Mutating a helical minibinder against an AraC effector-binding domain

The target was an AraC effector-binding domain-containing protein from Bacteroidota: MKKKTVSPMTVIKYSMKTSLRTFHQDIDGIPREIEEKAAELGLETTGPHTWVYFGANGDIDNPFVLDITVPVKEAKGDGGKFRFEELPEFDCIVTEHKGPWSDLEKVYRQFVPEILKSGNQMSGFSREVYHVVDLENQENCVTEIQIGID

The starting design was a 71-residue, three-helix minibinder: MSESRDDFLRYAFALMFLLFLFAVNHGLTEEEYEKLFSSISKAEESAKSRKEFAEQLIEILEKVSKLVESR

Folding the sequences together gives this model.
């Protein structure tokens, strides 16, 4: 378990209010479309997809905010439905998972209780950073989990 | 095919976070969580589309929620 302060970064993003029930539908096409928009505008991406969660609590119908973001060197052009914003400095507890998505549940099950026992106050923001995405060889996937703290 | 393969993996990783929060919210034991995941994996393998998988997933989660409330 490791503390980290993530520097502010400029992103192109799509913000949605979603829920566990509607997530599949609300997210449809967005990850591809944001990459297509960045390419259309000639943006230089500076890191992988970073998805930001606020207010998720595990209830099937509880609405929460999901921001699908891609960091970029600078904002330029007309993003259409995608916006340019600066993600703030982010104090978090971080862990990195190498392996398939099906093993991630173990990581979360170990990770979050350790945070709570540490005496840190969770801020309600979480981020997932998809460093390596490899469908054919999921053992190569690398996902960074960032749980926001106050 | 409107969805890239990378989009599916990101969706799956994001889904794991949400499912973890579901497990915490309902106080699932380790055994209940493993059973939940087994059911989800079977639904993913049998579903003919992501929409069908999502529908089956919600049914599984609603059943688990009811079971937990009754114990």

Helix 1 made most of the interface. Binder F13, M16, F17, L18 and F20 lay on a largely aromatic target surface that included F23, Y53, W101 and Y108. Helix 2 touched target E105 and R109, while helix 3 lay beside target L20, R21 and H24. All structures and changes in binding were computed, and none was checked by experiment. Each mutant was built on the best design so far, called the baseline, and compared with it.

The first mutant was L9W/F37N. Binder L9, in helix 1, had packed on target V133, D134, L135 and Q138, and F37, in helix 2, on target E105. The mutant was predicted to bind far worse. The tryptophan turned toward target P31, H49, W51, Y130 and V133, and binder R10 lost the last two, which suggested crowding. The smaller N37 only grazed the target, so either mutation could have contributed.

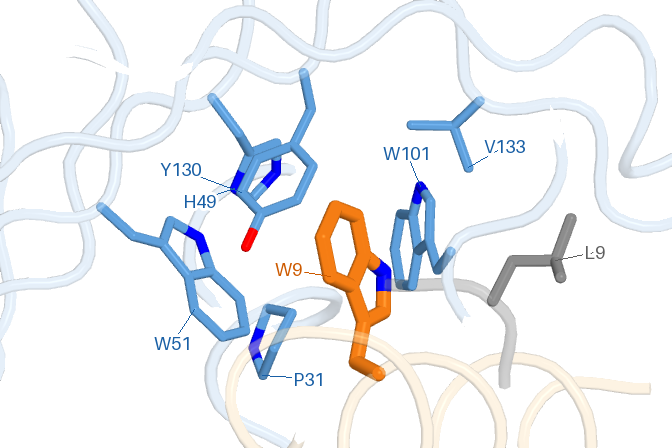
L9W near target H49, W51 and Y130, with the old binder laid onto the new pose, the old side chain gray, the new one orange and target residues blue. Dashes in these pictures mark polar contacts in a single prediction; the text goes by what most predictions agree on, which may be fewer bonds.

F20L/N25R changed two helix 1 residues. Binder F20 had rested on target Y108, R109 and V112, and N25 on target G58. Predicted affinity rose, and this became the baseline. Binder L20 packed on target V107 and Y108, while R25 ran along target N57, G58 and D59 and formed a salt bridge with D59. The added charge pair and a better-fitting leucine were both plausible causes, and the mutant did not separate them.

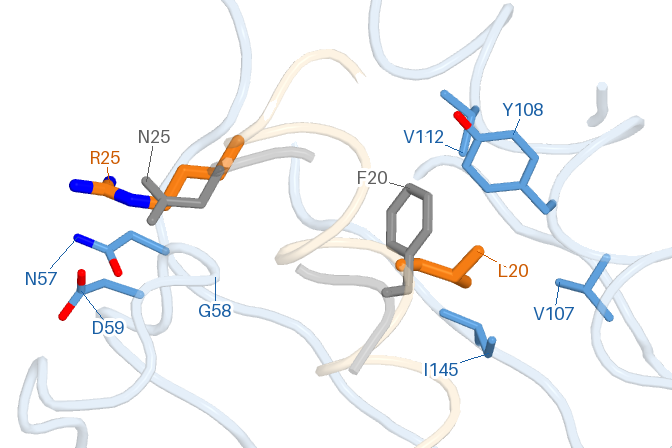
F20L and N25R with target N57, G58, D59, V107 and Y108.

In R10K/R50T, binder R10 had packed on target P31 and paired with E35, and R50, in helix 3, had hydrogen-bonded to the target's H24 backbone and to D28. Predicted binding was reduced. The lysine kept the E35 salt bridge and lay on target H49 and W51, but T50 scarcely reached H24, and binder Y11 lost target I27. Threonine was probably too short to replace arginine's hydrogen bonds, although a cost from the lysine remained possible.

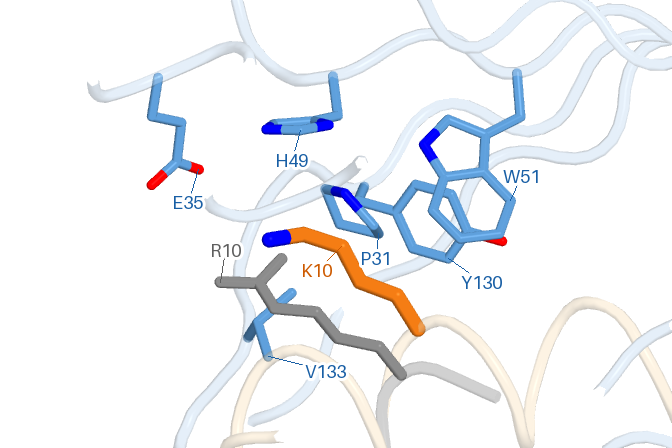
R10K with target P31, E35, H49 and W51.

Next came L21S/L61V. Binder L21, in helix 1, had covered target A56 and N57, and L61, in helix 3, had met target L20 and I60. The mutant was far less likely to bind, by the model, and could not be placed reliably. Both mutations shortened a leucine, so lost hydrophobic packing was a reasonable inference.

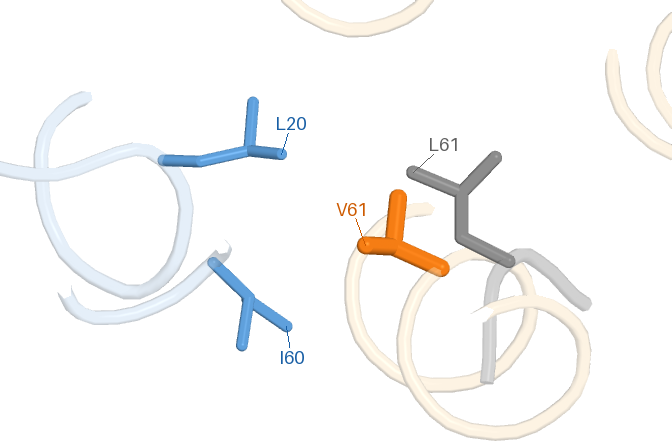
L61V with target L20 and I60.

R5I/E62W replaced charged residues near opposite ends of the chain. Binder R5 had hydrogen-bonded to the backbone of target L135, and E62, in helix 3, had formed a salt bridge with target R21. Predicted affinity fell sharply, and no dependable pose emerged. Isoleucine cannot donate a side-chain hydrogen bond and tryptophan has no charge to offer R21, so either loss may have mattered.

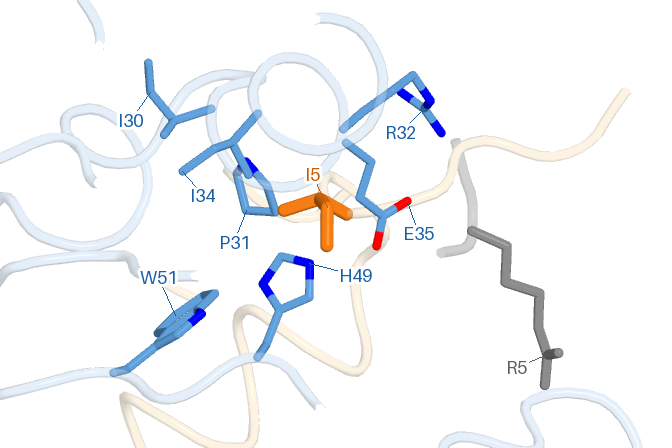
R5I, with the mutant laid onto the baseline pose and target P31, R32, E35 and W51 drawn.

M16E/F22I altered helix 1, where binder M16 had packed against target H97, L104 and T143, and F22 against target I60. It was a far poorer predicted binder, with an uncertain position on the target. Burying a carboxylate beside L104 would probably be costly, and the shorter, branched isoleucine may also have covered I60 less well.

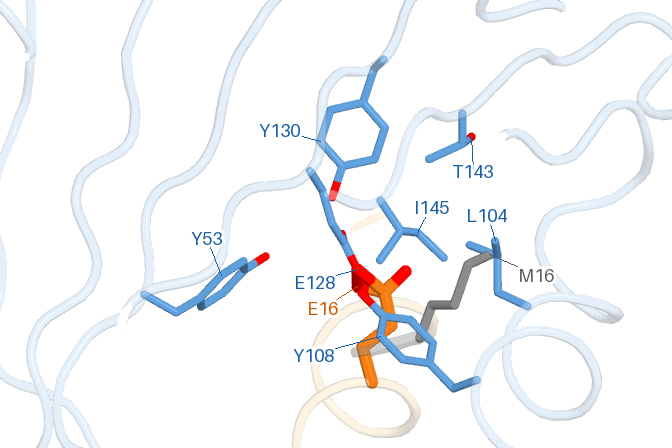
M16E with target L104, Y108, E128 and T143.

In R25W/I58M, binder R25 had lain along target N57 to D59, pairing with D59, and I58, in helix 3, had touched target L20, R21 and I60. Predicted binding was greatly reduced, and the model settled on no convincing complex. Tryptophan could not keep the salt bridge, a likely penalty, but the effect of the more flexible methionine could not be separated from it.

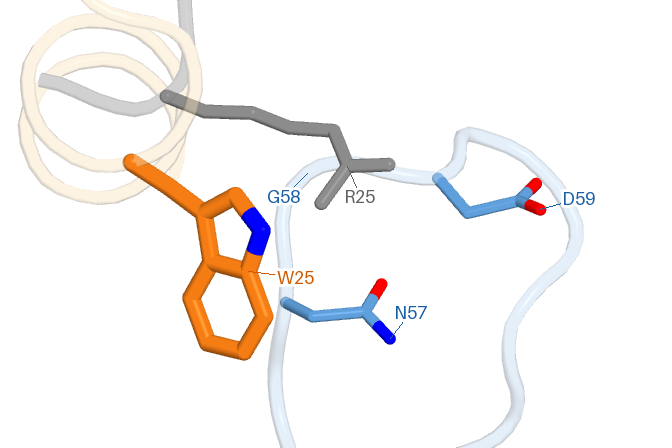
R25W with target N57, G58 and D59.

D6N/L28P followed. Binder D6, in helix 1, had touched target L135, and L28, in the loop after that helix, had made a backbone hydrogen bond to target Y108. The mutant was predicted to bind far worse. The pose shifted, N6 lay on target V133, and P28 kept no consistent contact. Binder D7 also lost its salt bridge to target R32. Proline restricts the backbone and lacks an amide hydrogen, so it may have disturbed the loop, though D6N was not tested alone.

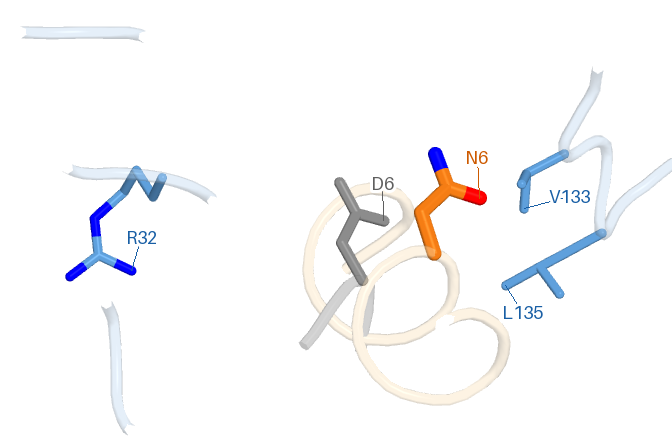
D6N with target R32, V133 and L135.

D6E/F17L again changed the aspartate beside target L135, along with binder F17 in the middle of helix 1. That ring had packed on target Y53, S126, E128 and I147, with a backbone hydrogen bond to E128. Predicted binding improved, and the mutant became the baseline. L17 kept all of these except I147, and binder F22 gained target G58. E6 stayed on L135 but sat near the like charge of target E35. The contacts did not readily explain the gain, although glutamate and leucine both suit a helix well.

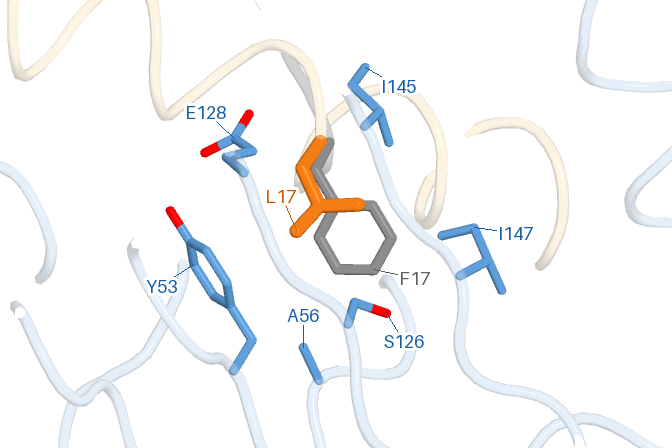
F17L with target Y53, S126, E128 and I147.

In F13M/E30D, binder F13 had packed on target P100, W101, Y130, Q138 and C141, and E30, in helix 2, had paired with target R109. Predicted binding was essentially unchanged, and the baseline was kept. M13 touched target Y130, V133 and C141, while the shorter D30 hardly reached R109. New contacts from binder L15 to target W101, and from M16 to target Y108 and T143, may have offset the losses.

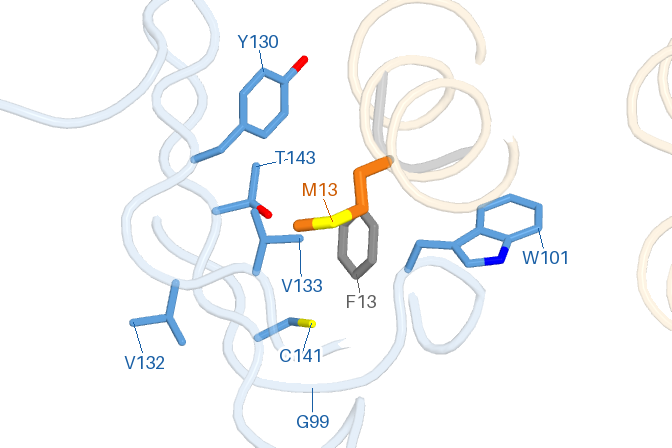
F13M with target W101, Y130, V133 and C141.

L20Y/Y33R was next. Binder L20 now sat among target Y108, F111, I115 and I145, and Y33, in helix 2, lay on target Y108. Predicted affinity stayed about level, and neither mutation was carried forward. Y20 traded target F111, I115 and I145 for R109 and V112, much where the original phenylalanine had been. R33 formed a salt bridge with target E105 but approached the positive R109. Gains and losses may have cancelled.

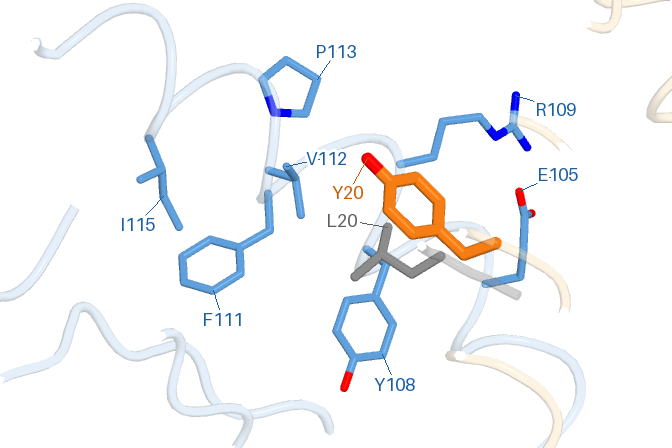
L20Y with target Y108, R109, F111 and V112.

L20Y/F37M put the same tyrosine in place of that leucine and also replaced binder F37, which now packed on target L104. This was a poorer predicted binder. Y20 made the same contacts as before, and M37 had no lasting ones. Either losing F37 carried the cost, or the tyrosine was unfavorable and R33 had compensated for it in the previous mutant.

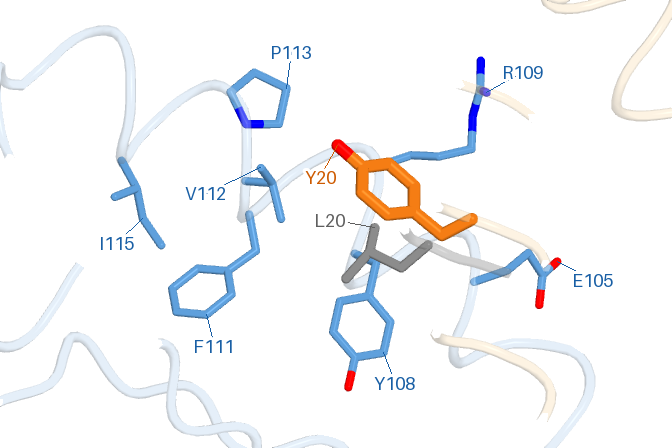
L20Y with target E105, Y108, V112 and I115.

I58L/L61N changed neighbors on helix 3. Binder I58 had packed on target R21 and I60, and L61 on target L20 and I60. By the model, the mutant was much less likely to bind, and its pose was unresolved. A polar amide would suit that hydrophobic patch poorly. Together with the earlier valine, this suggested that position 61 needed a full-sized nonpolar side chain, though neither mutation there was isolated.

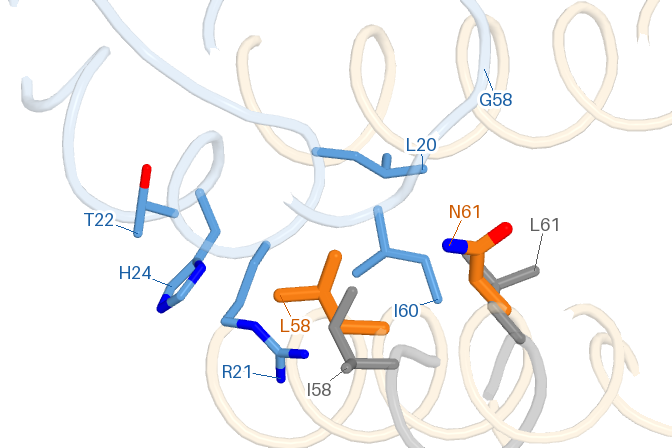
L61N and I58L, with the mutant laid onto the baseline pose beside target L20, R21 and I60.

In L17D/F37M, binder L17 had lain on target Y53, S126 and E128, and F37 on target L104. Predicted affinity dropped steeply, leaving no reliable pose. Aspartate would bring a partly buried negative charge next to E128, at a position that had accepted both phenylalanine and leucine. That probably added to any cost of F37M, which had earlier accompanied a smaller predicted drop.

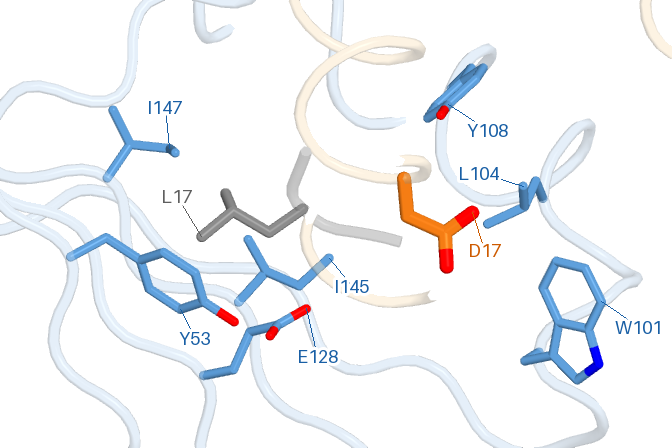
L17D, with the mutant laid onto the baseline pose near target Y53, Y108 and E128.

L18Y/R50L replaced binder L18, which had nestled among target L20, F23, Y53 and F64, and R50, which had packed on target H24 and hydrogen-bonded to its backbone. The mutant was predicted to bind much worse. Y18 exchanged F23 and Y53 for target A56 and G58, and binder F22 lost target I60, suggesting that the ring was too large. L50 still touched H24 but, like the earlier threonine, lacked the hydrogen bond.

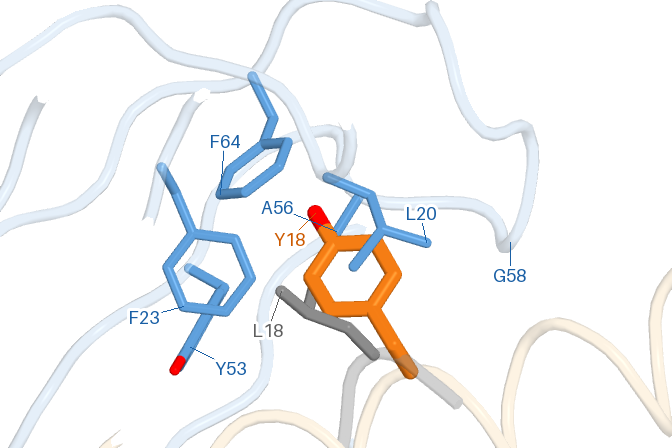
L18Y with target L20, F23, Y53, A56, G58 and F64.

In R5H/F22E, binder R5 had bonded to the backbone of target L135, and F22 had covered target G58 and I60. Predicted binding fell greatly, and the binder could not be positioned with confidence. Histidine may have been too short to reach L135, while glutamate would put a charge on a nonpolar patch next to the acidic target D59.

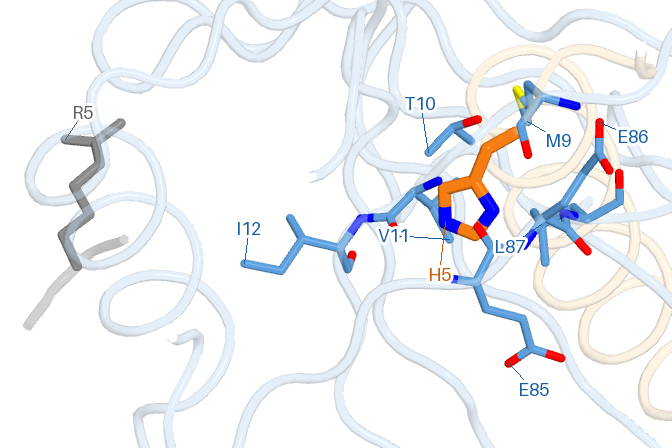
R5H, with the mutant laid onto the baseline pose and target M9, T10, V11 and E85 to L87 drawn.

The best design overall carried D6E/F17L/F20L/N25R. It was predicted to bind far better than the starting design, with a confidently modelled interface: MSESREDFLRYAFALMLLLLLFAVRHGLTEEEYEKLFSSISKAEESAKSRKEFAEQLIEILEKVSKLVESR

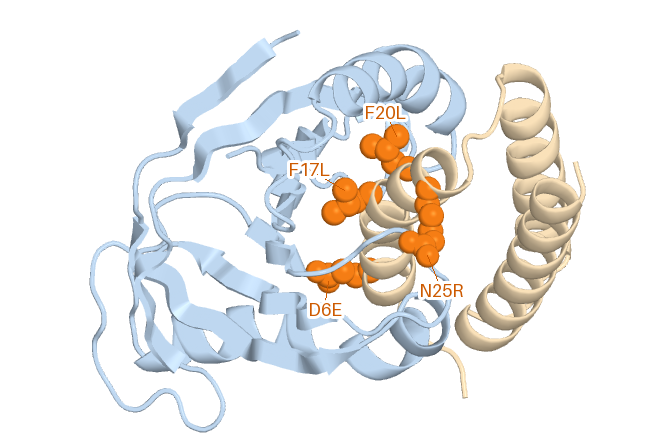
The final complex, with the target pale blue, the binder pale orange and side chains that differ from the start as orange spheres.

The predictions favored a nonpolar face on helix 1, with side chains of moderate size. Binder L17 lay on target Y53, L18 against F23 and F64, and L20 against Y108, F111 and I115, supported by binder M16, L21 and F22. Position 13 accepted phenylalanine or methionine. Beyond helix 1, the preferred designs kept F37 on target L104, and I58 and L61 on the patch around target I60.

Long charged side chains were favored around the edge: binder R25 for target D59, R10 for E35, E62 for R21, and R5 and R50 for the backbones of L135 and H24. The predictions argued against acidic residues at binder positions 16, 17 and 22, large rings at 9 and 18, smaller or polar residues at 21, 37 and 61, and proline at 28. Because every mutant carried two mutations, these preferences for individual positions remained inferences.